# Mutating a nanobody against NADH-quinone oxidoreductase

The target was NADH-quinone oxidoreductase from Bacillota.

Target sequence: MESNQVMKQIKEKYQQVEILDNHLLVPETDIKAVMKELRDAYGYNVLSNETAVDYQEYFEVIYNICRVPEGDMINIKVKIDREKAEIPSVVDIWPSAGWQEREIFDLLGIRFTDHPDMRRILLEDDFEGHPLRRDFKWVGGRD

Starting nanobody, numbered sequentially along the chain: EVQLVESGGGLVQAGGSLRLSCVASGINFERALLAWYRQPPGNERDWVATIYKSMAVYADSVKGRFTVSRDNAKNTLYLQMNSLEPEDTATYYCWDLIRNIWGQGTLVTVSS

Backbone model:
């Protein structure tokens, strides 16, 4: 089954999912179920990348998942509330998400619920703030 | 030893372009969290852009005019500056946020 047909079947089952160009836009409330189904029913066995972007009004979490050996990819995006800044972890689906979600937490301050070890991985524990946020301010040399 | 060395600064006419380079040594460049800051004469350092892997974020004052990029093979961070304005006159620094190491800076002067 081709990836565009997989996306159509996901949208049929999860009516709040949108298909935009070549990606799925998935509500936060459906993300864990959708991702588990993509892995278990459709064979998307590799998380090749997980990133995030600060759009000021909201955060967007971005996933690229692949089927090996087929080689096709689906892009998934989730918009989350910037103030709450929480989303379920997918580490129990793809173990490689573990350190990627810690990078996103470290740099953007997005918390991944049910993650087994949600703490900074790049910056020191006492570093103030999240440097990939648009409102990050560095106070170097000033006390 | 960790070092960051900026280059590419100079005098340019308003509306012109420059590309700044920051060569890093002694770090795992692919996993570095890097930023460009600038210090206008007599003022504090202002944030310009930050990059980690493919994720980049820009100050509003430079968005659409400046582009940050990286060449992992050369351990080099770039800042492409287009449509330069006199207000862009500053010493530009690269910063490794993880190691808290700054370069020496490179001066950009934009004449009207």
């Amino acid at each position: 089954m081709e990836s565009n047909q997989v996306m159509k079947q996901i949208k049929e089952k999860y009516q709040q999912v949108e298909i935009l160009d070549n990606h799925l836009l998935v509500p936060e409330t459906d993300i864990k179920a959708v991702m588990k189904e993509l892995r278990d029913a459709y064979g998307y066995n590799v998380l090749s990348n997980e990133t995030a972007v600060d759009y000021q009004e909201y955060f967007e979490v971005i996933y690229n998942i692949c089927r090996v050996p087929e080689g096709d990819m689906i892009n998934i995006k989730v918009k989350i509330d910037r103030e709450k800044a929480e989303i379920p972890s997918v580490v129990d689906i793809w173990p490689s998400a573990g350190w990627q979600e810690r990078e996103i937490f470290d740099l953007l301050g997005i918390r991944f619920t049910d993650h087994p070890d949600m703490r900074r991985i790049l910056l020191e524990d006492d570093f103030e703030g999240h440097p990939l946020r648009r409102d990050f301010k560095w106070v170097g040399g000033r006390d | 030893e960790v070092q960051l060395v900026e280059s590419g600064g100079g005098l340019v006419q308003a509306g012109g372009s420059l590309r700044l380079s920051c060569v890093a040594s002694g770090i795992n460049f692919e996993r570095a969290l890097l930023a460009w800051y600038r210090q206008p004469p007599g003022n504090e350092r202002d944030w310009v852009a930050t990059i980690y892997k493919s994720m980049a974020v820009y100050a509003d004052s430079v968005k659409g005019r400046f582009t940050v990029s990286r060449d992992n093979a050369k351990n080099t961070l770039y800042l492409q500056m287009n449509s330069l304005e006199p207000e862009d006159t500053a010493t530009y620094y690269c910063w490794d946020l993880i190691r808290n190491i700054w370069g020496q800076g490179t001066l950009v002067t934009v004449s009207s």

All structures and binding outcomes here were predicted by computer, and none came from an experiment.

## Step 1: Thr50Asp

Binder Thr50, in CDR2, rested against target Leu132. Aspartate here was predicted to impair binding severely, so the starting design remained the parent. No reliable complex emerged, possibly because a charge is costly to bury beside leucine.

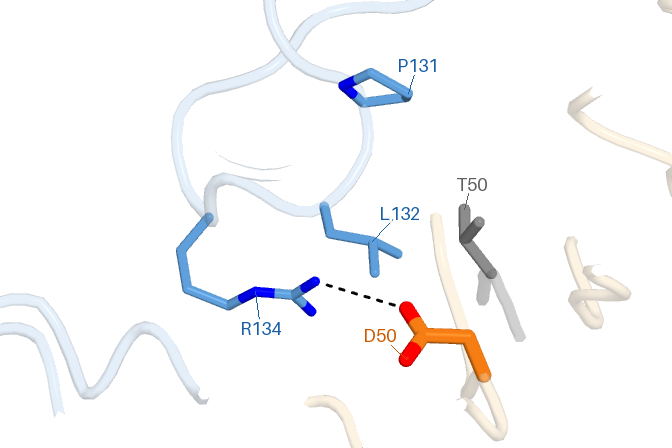
Thr50Asp, with the old side chain gray, the new one orange, and target Pro131, Leu132 and Arg134 blue. These views use one predicted model apiece and draw its polar contacts as dashes; only those that persist from model to model count as bonds in the text.

## Step 2: Tyr58Asp

Tyr58, also in CDR2, only grazed target Arg134. Computed binding went up with aspartate, and this design became the parent. Asp58 formed a salt bridge and a backbone hydrogen bond with Arg134, suggesting that a negative charge made better use of the arginine.

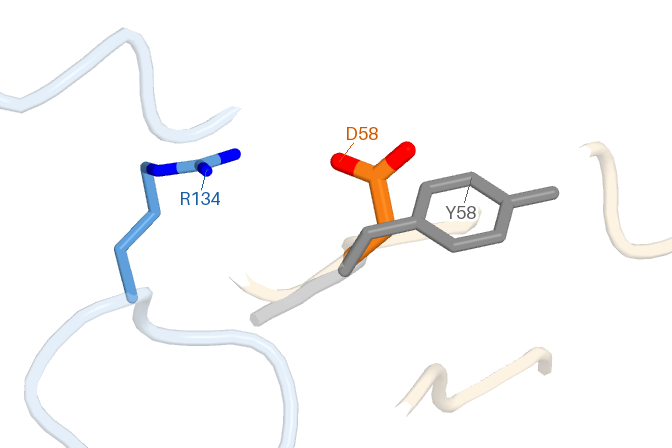
Tyr58Asp beside target Arg134.

## Step 3: Val57Tyr

Val57 in CDR2 lay against target Leu132 and Arg134. The tyrosine variant was expected to be a much weaker binder and was dropped. Tyr57 held only Leu132, while binder Leu33 lost target Leu107 and Leu123, and binder Met55 lost target Thr51. The bulky ring probably pushed the surfaces apart.

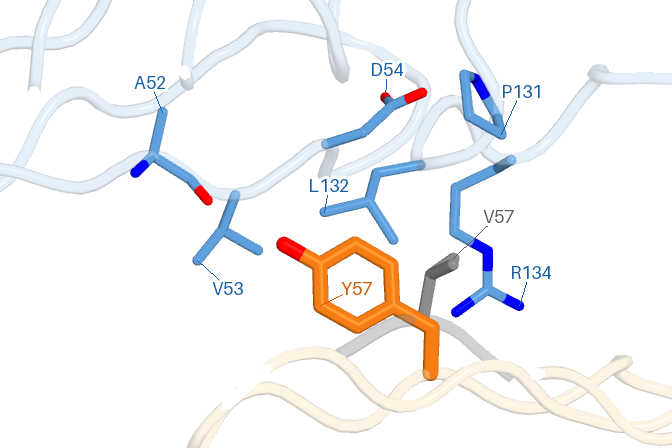
Val57Tyr near target Asp54, Leu132 and Arg134.

## Step 4: Asn100Tyr

Asn100 in CDR3 brushed the target's terminal Gly141, Arg142 and Asp143. The mutation left computed binding about level and was not kept. Tyr100 made only glancing contact with target Phe127 and Asp143, so this position seemed peripheral.

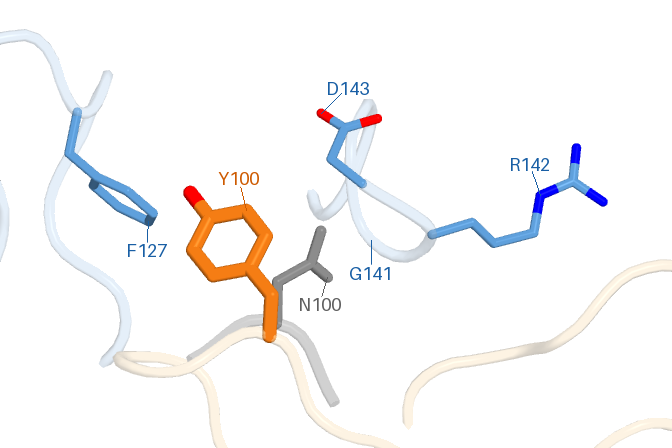
Asn100Tyr with target Phe127, Gly141, Arg142 and Asp143.

## Step 5: Asp58Glu and Leu97Gly

Binder Asp58 paired with target Arg134, while Leu97 in CDR3 touched target Pro131. Together, the mutations were predicted to be highly damaging and were discarded. Glu58 retained the backbone hydrogen bond but lost the salt bridge, and Gly97 left Pro131, scarcely reaching target Leu123. Either the longer acid or the missing leucine side chain could have been responsible.

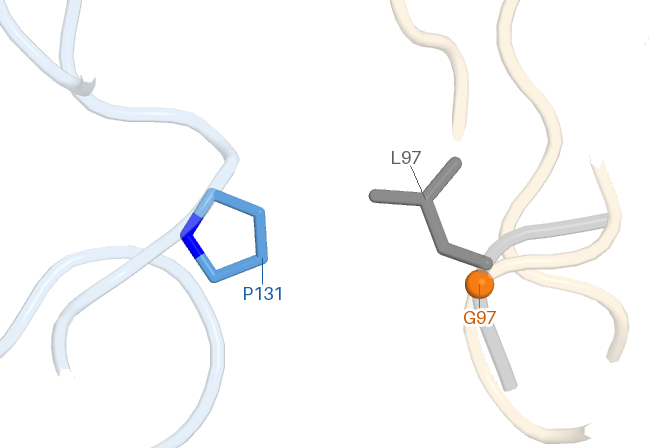
Leu97Gly beside target Pro131.

## Step 6: Tyr52Lys and Leu97Tyr

Tyr52 in CDR2 hydrogen-bonded to target Glu103 and nestled against it, Leu107 and Leu122; binder Leu97 met target Pro131. Computed binding fell sharply, and the parent stayed. The variant could not be placed with confidence. Lysine may have been a poor substitute for a ring among leucines, but its effect could not be separated from that of Tyr97.

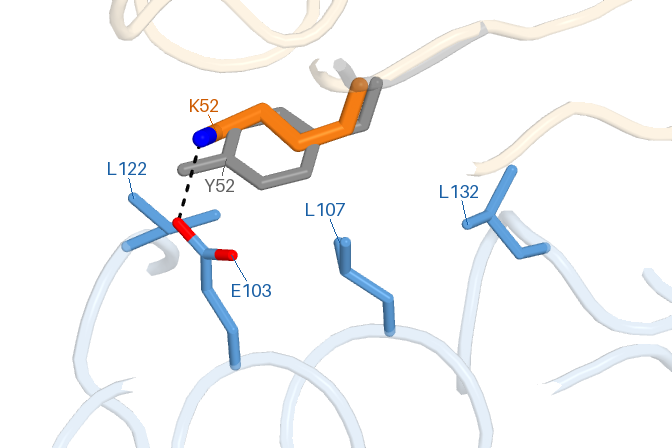
Tyr52Lys with target Glu103, Leu107, Leu122 and Leu132.

## Step 7: Asn28Asp and Trp95Phe

Asn28 in CDR1 had no persistent target contact, whereas Trp95 in CDR3 touched target Trp138 and Gly141. The pair was predicted to improve binding, and both mutations entered the parent. Phe95 kept Trp138, Asp28 still lacked a steady partner, and binder Met55 gained target Ile104. The smaller ring may have let the binder settle better, although neither mutation was tested alone.

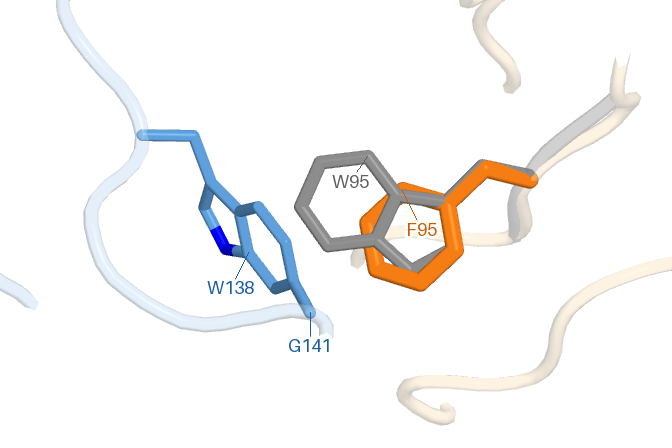
Trp95Phe near target Trp138 and Gly141.

## Step 8: Phe95Leu

The binder's new Phe95 leaned on target Trp138. Leucine was predicted to be tolerated, without a clear gain, so phenylalanine stayed. Leu95 preserved the contact, while binder Leu97 reached target Phe136 and binder Asn100 reached Trp138. A nonpolar side chain apparently sufficed here even without a ring.

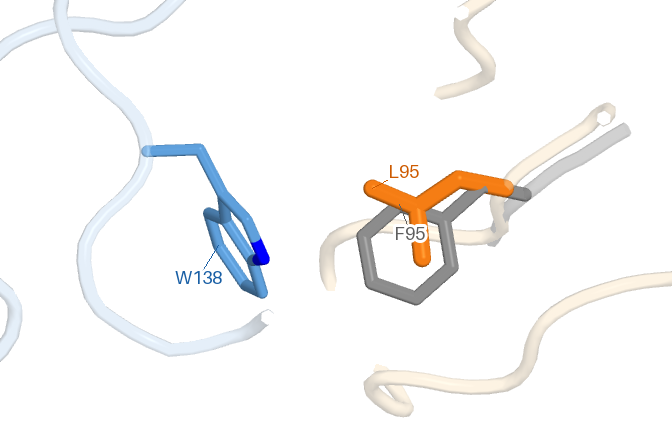
Phe95Leu beside target Trp138.

## Step 9: Tyr52Leu

Binder Tyr52 combined a hydrogen bond to target Glu103 with nonpolar contacts to Leu107 and Leu122. With leucine, computed binding went down steeply, and the mutation was rejected. Leu52 still touched both leucines but lost Glu103. Binder Ile98 gained target Leu122, while binder Leu33 and Met55 lost target Pro131 and Ile104, respectively. Nonpolar contact alone seemed unable to replace tyrosine's reach and hydroxyl.

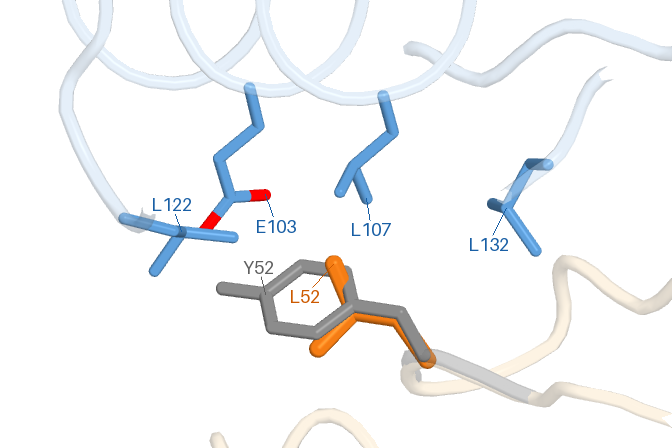
Tyr52Leu among target Glu103, Leu107, Leu122 and Leu132.

## Step 10: Tyr52Ile

Isoleucine next replaced the same tyrosine, which spanned target Glu103, Leu107 and Leu122. A far weaker binder was expected, so Tyr52 remained. No dependable arrangement was found to explain this, though isoleucine, like leucine, offers neither a ring nor a hydroxyl.

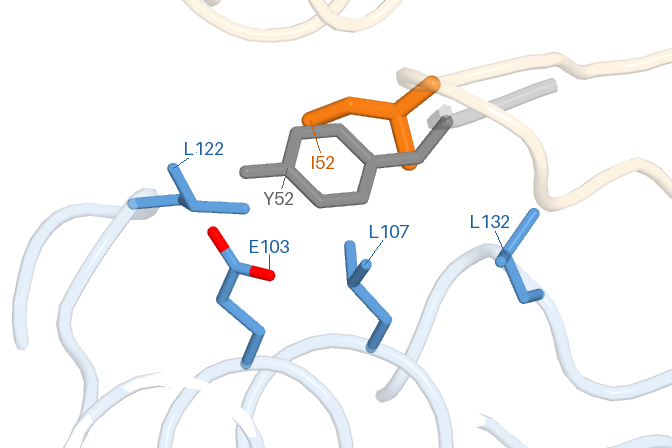
Tyr52Ile with target Glu103, Leu107, Leu122 and Leu132.

## Step 11: Thr50Gln

Binder Thr50 still sat against target Leu132. Glutamine was predicted to impair binding and was not adopted. Gln50 hydrogen-bonded to the backbone of target Pro131 but gave up Leu132, and binder Met55 lost target Ile104. The new bond probably did not repay the lost nonpolar contact and the cost of burying an amide.

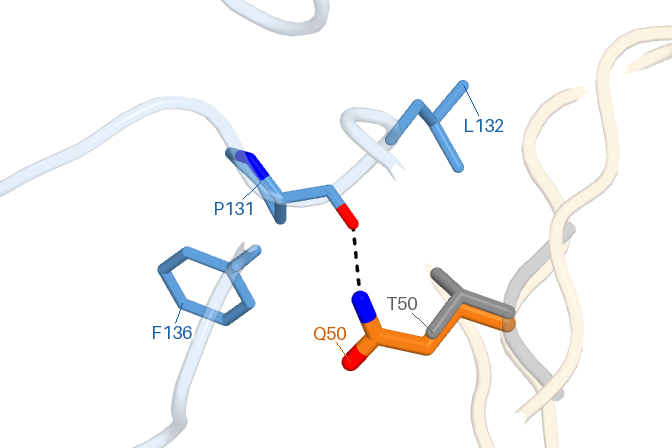
Thr50Gln near target Pro131, Leu132 and Phe136.

## Step 12: Leu33Met and Met55Phe

Leu33 in CDR1 touched target Leu107, Leu123 and Pro131, and Met55 in CDR2 lay among target Thr51, Ala52, Ile104 and Leu132. The combination was predicted to be very damaging and was set aside. No trustworthy complex resulted. A rigid ring might not fit where flexible methionine did, but Leu33Met could also have contributed.

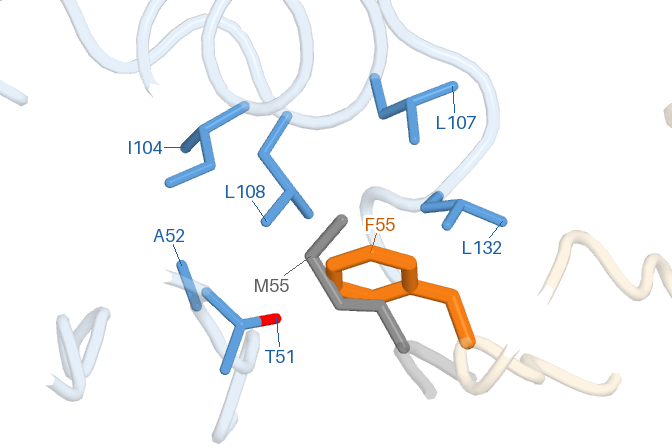
Met55Phe among target Thr51, Ala52, Ile104, Leu107, Leu108 and Leu132.

## Step 13: Val57Gln

Binder Val57 contacted target Leu132 and Arg134. Computed binding was essentially unchanged with glutamine, and the parent kept valine. Gln57 preserved both contacts and hydrogen-bonded to the target backbone at Asp54 and Leu132. Binder Lys63 also gained target Arg134, and binder Leu97 gained target Trp138. Losses may have offset these gains: binder Asp58 lost its backbone hydrogen bond, while binder Leu33 and Met55 left target Pro131 and Leu132, respectively.

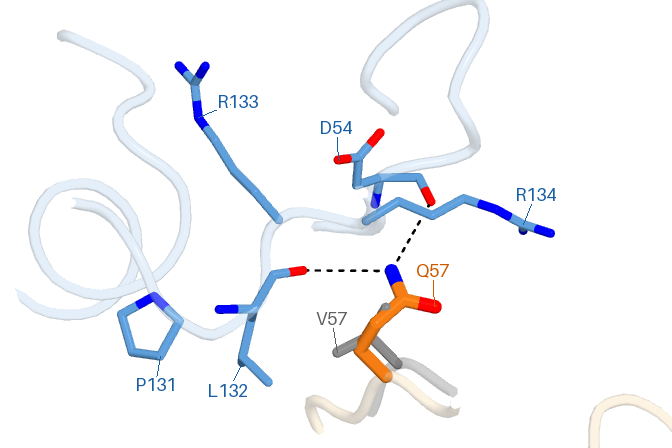
Val57Gln with target Asp54, Leu132 and Arg134.

## Step 14: Leu33Val and Thr50Tyr

Binder Leu33 covered target Leu107, Leu123 and Pro131, and binder Thr50 adjoined target Leu132. This variant was expected to bind much more weakly and was dropped. Its position on the target was uncertain. Valine may have been too short, tyrosine too large, or both.

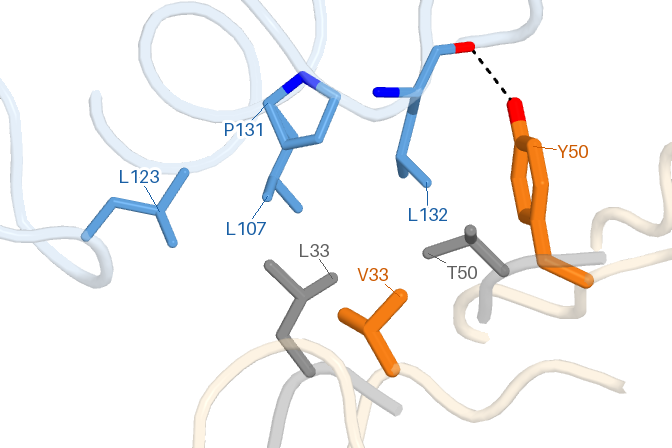
Leu33Val and Thr50Tyr with target Leu107, Leu123, Pro131 and Leu132.

## Step 15: Tyr52Asp and Val57Gln

Binder Tyr52 engaged target Glu103, Leu107 and Leu122, while binder Val57 met target Leu132 and Arg134. Computed binding dropped greatly, and neither mutation was kept. Asp52 touched Leu107 but put a negative charge near Glu103; Gln57 retained valine's contacts and bonded to the Leu132 backbone. Binder Met55 gained Glu103 and Leu107, but binder Lys53 lost its salt bridge to Glu103, and binder Asp58 lost both bonds to Arg134. Because Val57Gln alone was tolerated, Tyr52Asp was the likely cause, through repulsion and loss of the tyrosine.

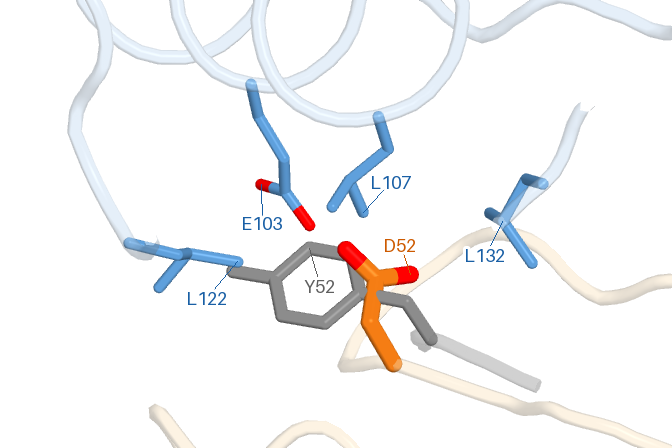
Tyr52Asp near target Glu103, Leu107, Leu122 and Leu132.

## Step 16: Thr50Ile

Binder Thr50 had target Leu132 as its partner. Isoleucine was predicted to be advantageous and joined the parent. Ile50 contacted target Pro131, Leu132 and Phe136, and the binder's framework Trp47 now lay against Phe136 and hydrogen-bonded to its backbone. Binder Ile98 gained target Leu122, although binder Leu33 and Met55 lost target Pro131 and Ile104, respectively. A medium-sized hydrocarbon probably suited this nonpolar patch better than the polar, charged or bulky alternatives.

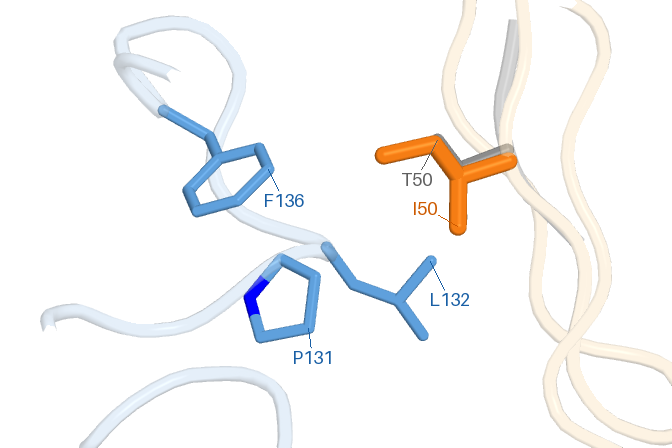
Thr50Ile with target Pro131, Leu132 and Phe136.

## The final design

The best design carried Asn28Asp, Thr50Ile, Tyr58Asp and Trp95Phe. It was expected to be a much stronger binder than the starting nanobody, and its interface was modelled with confidence.

Final sequence: EVQLVESGGGLVQAGGSLRLSCVASGIDFERALLAWYRQPPGNERDWVAIIYKSMAVDADSVKGRFTVSRDNAKNTLYLQMNSLEPEDTATYYCFDLIRNIWGQGTLVTVSS

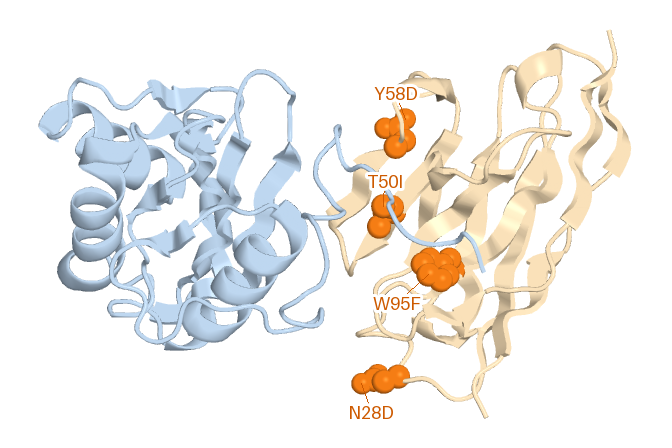
The final complex, with the target pale blue, the binder pale orange, and side chains that differ from the start as orange spheres.

## What this target wants from a binder

The predictions favored an interface centered on CDR2. Target Glu103 was best served by Tyr52, whose ring also covered target Leu107 and Leu122, with binder Lys53 supplying a salt bridge. Isoleucine was preferred at position 50, against target Pro131, Leu132 and Phe136. Aspartate was favored at 58, joining binder Asp60 at target Arg134, while 57 accepted valine or glutamine.

Around this core, phenylalanine or leucine at 95 suited target Trp138, alongside binder Tyr37. Binder Leu33, Trp47, Met55, Leu97 and Ile98 supplied further nonpolar contacts, though their individual importance was not isolated.

The predictions argued against replacing Tyr52, placing aspartate or glutamine at 50, or putting tyrosine at 57. Less certainly, because those mutations came in pairs, they also disfavored rings at 50 or 55, glutamate at 58, and replacing Leu33 or Leu97.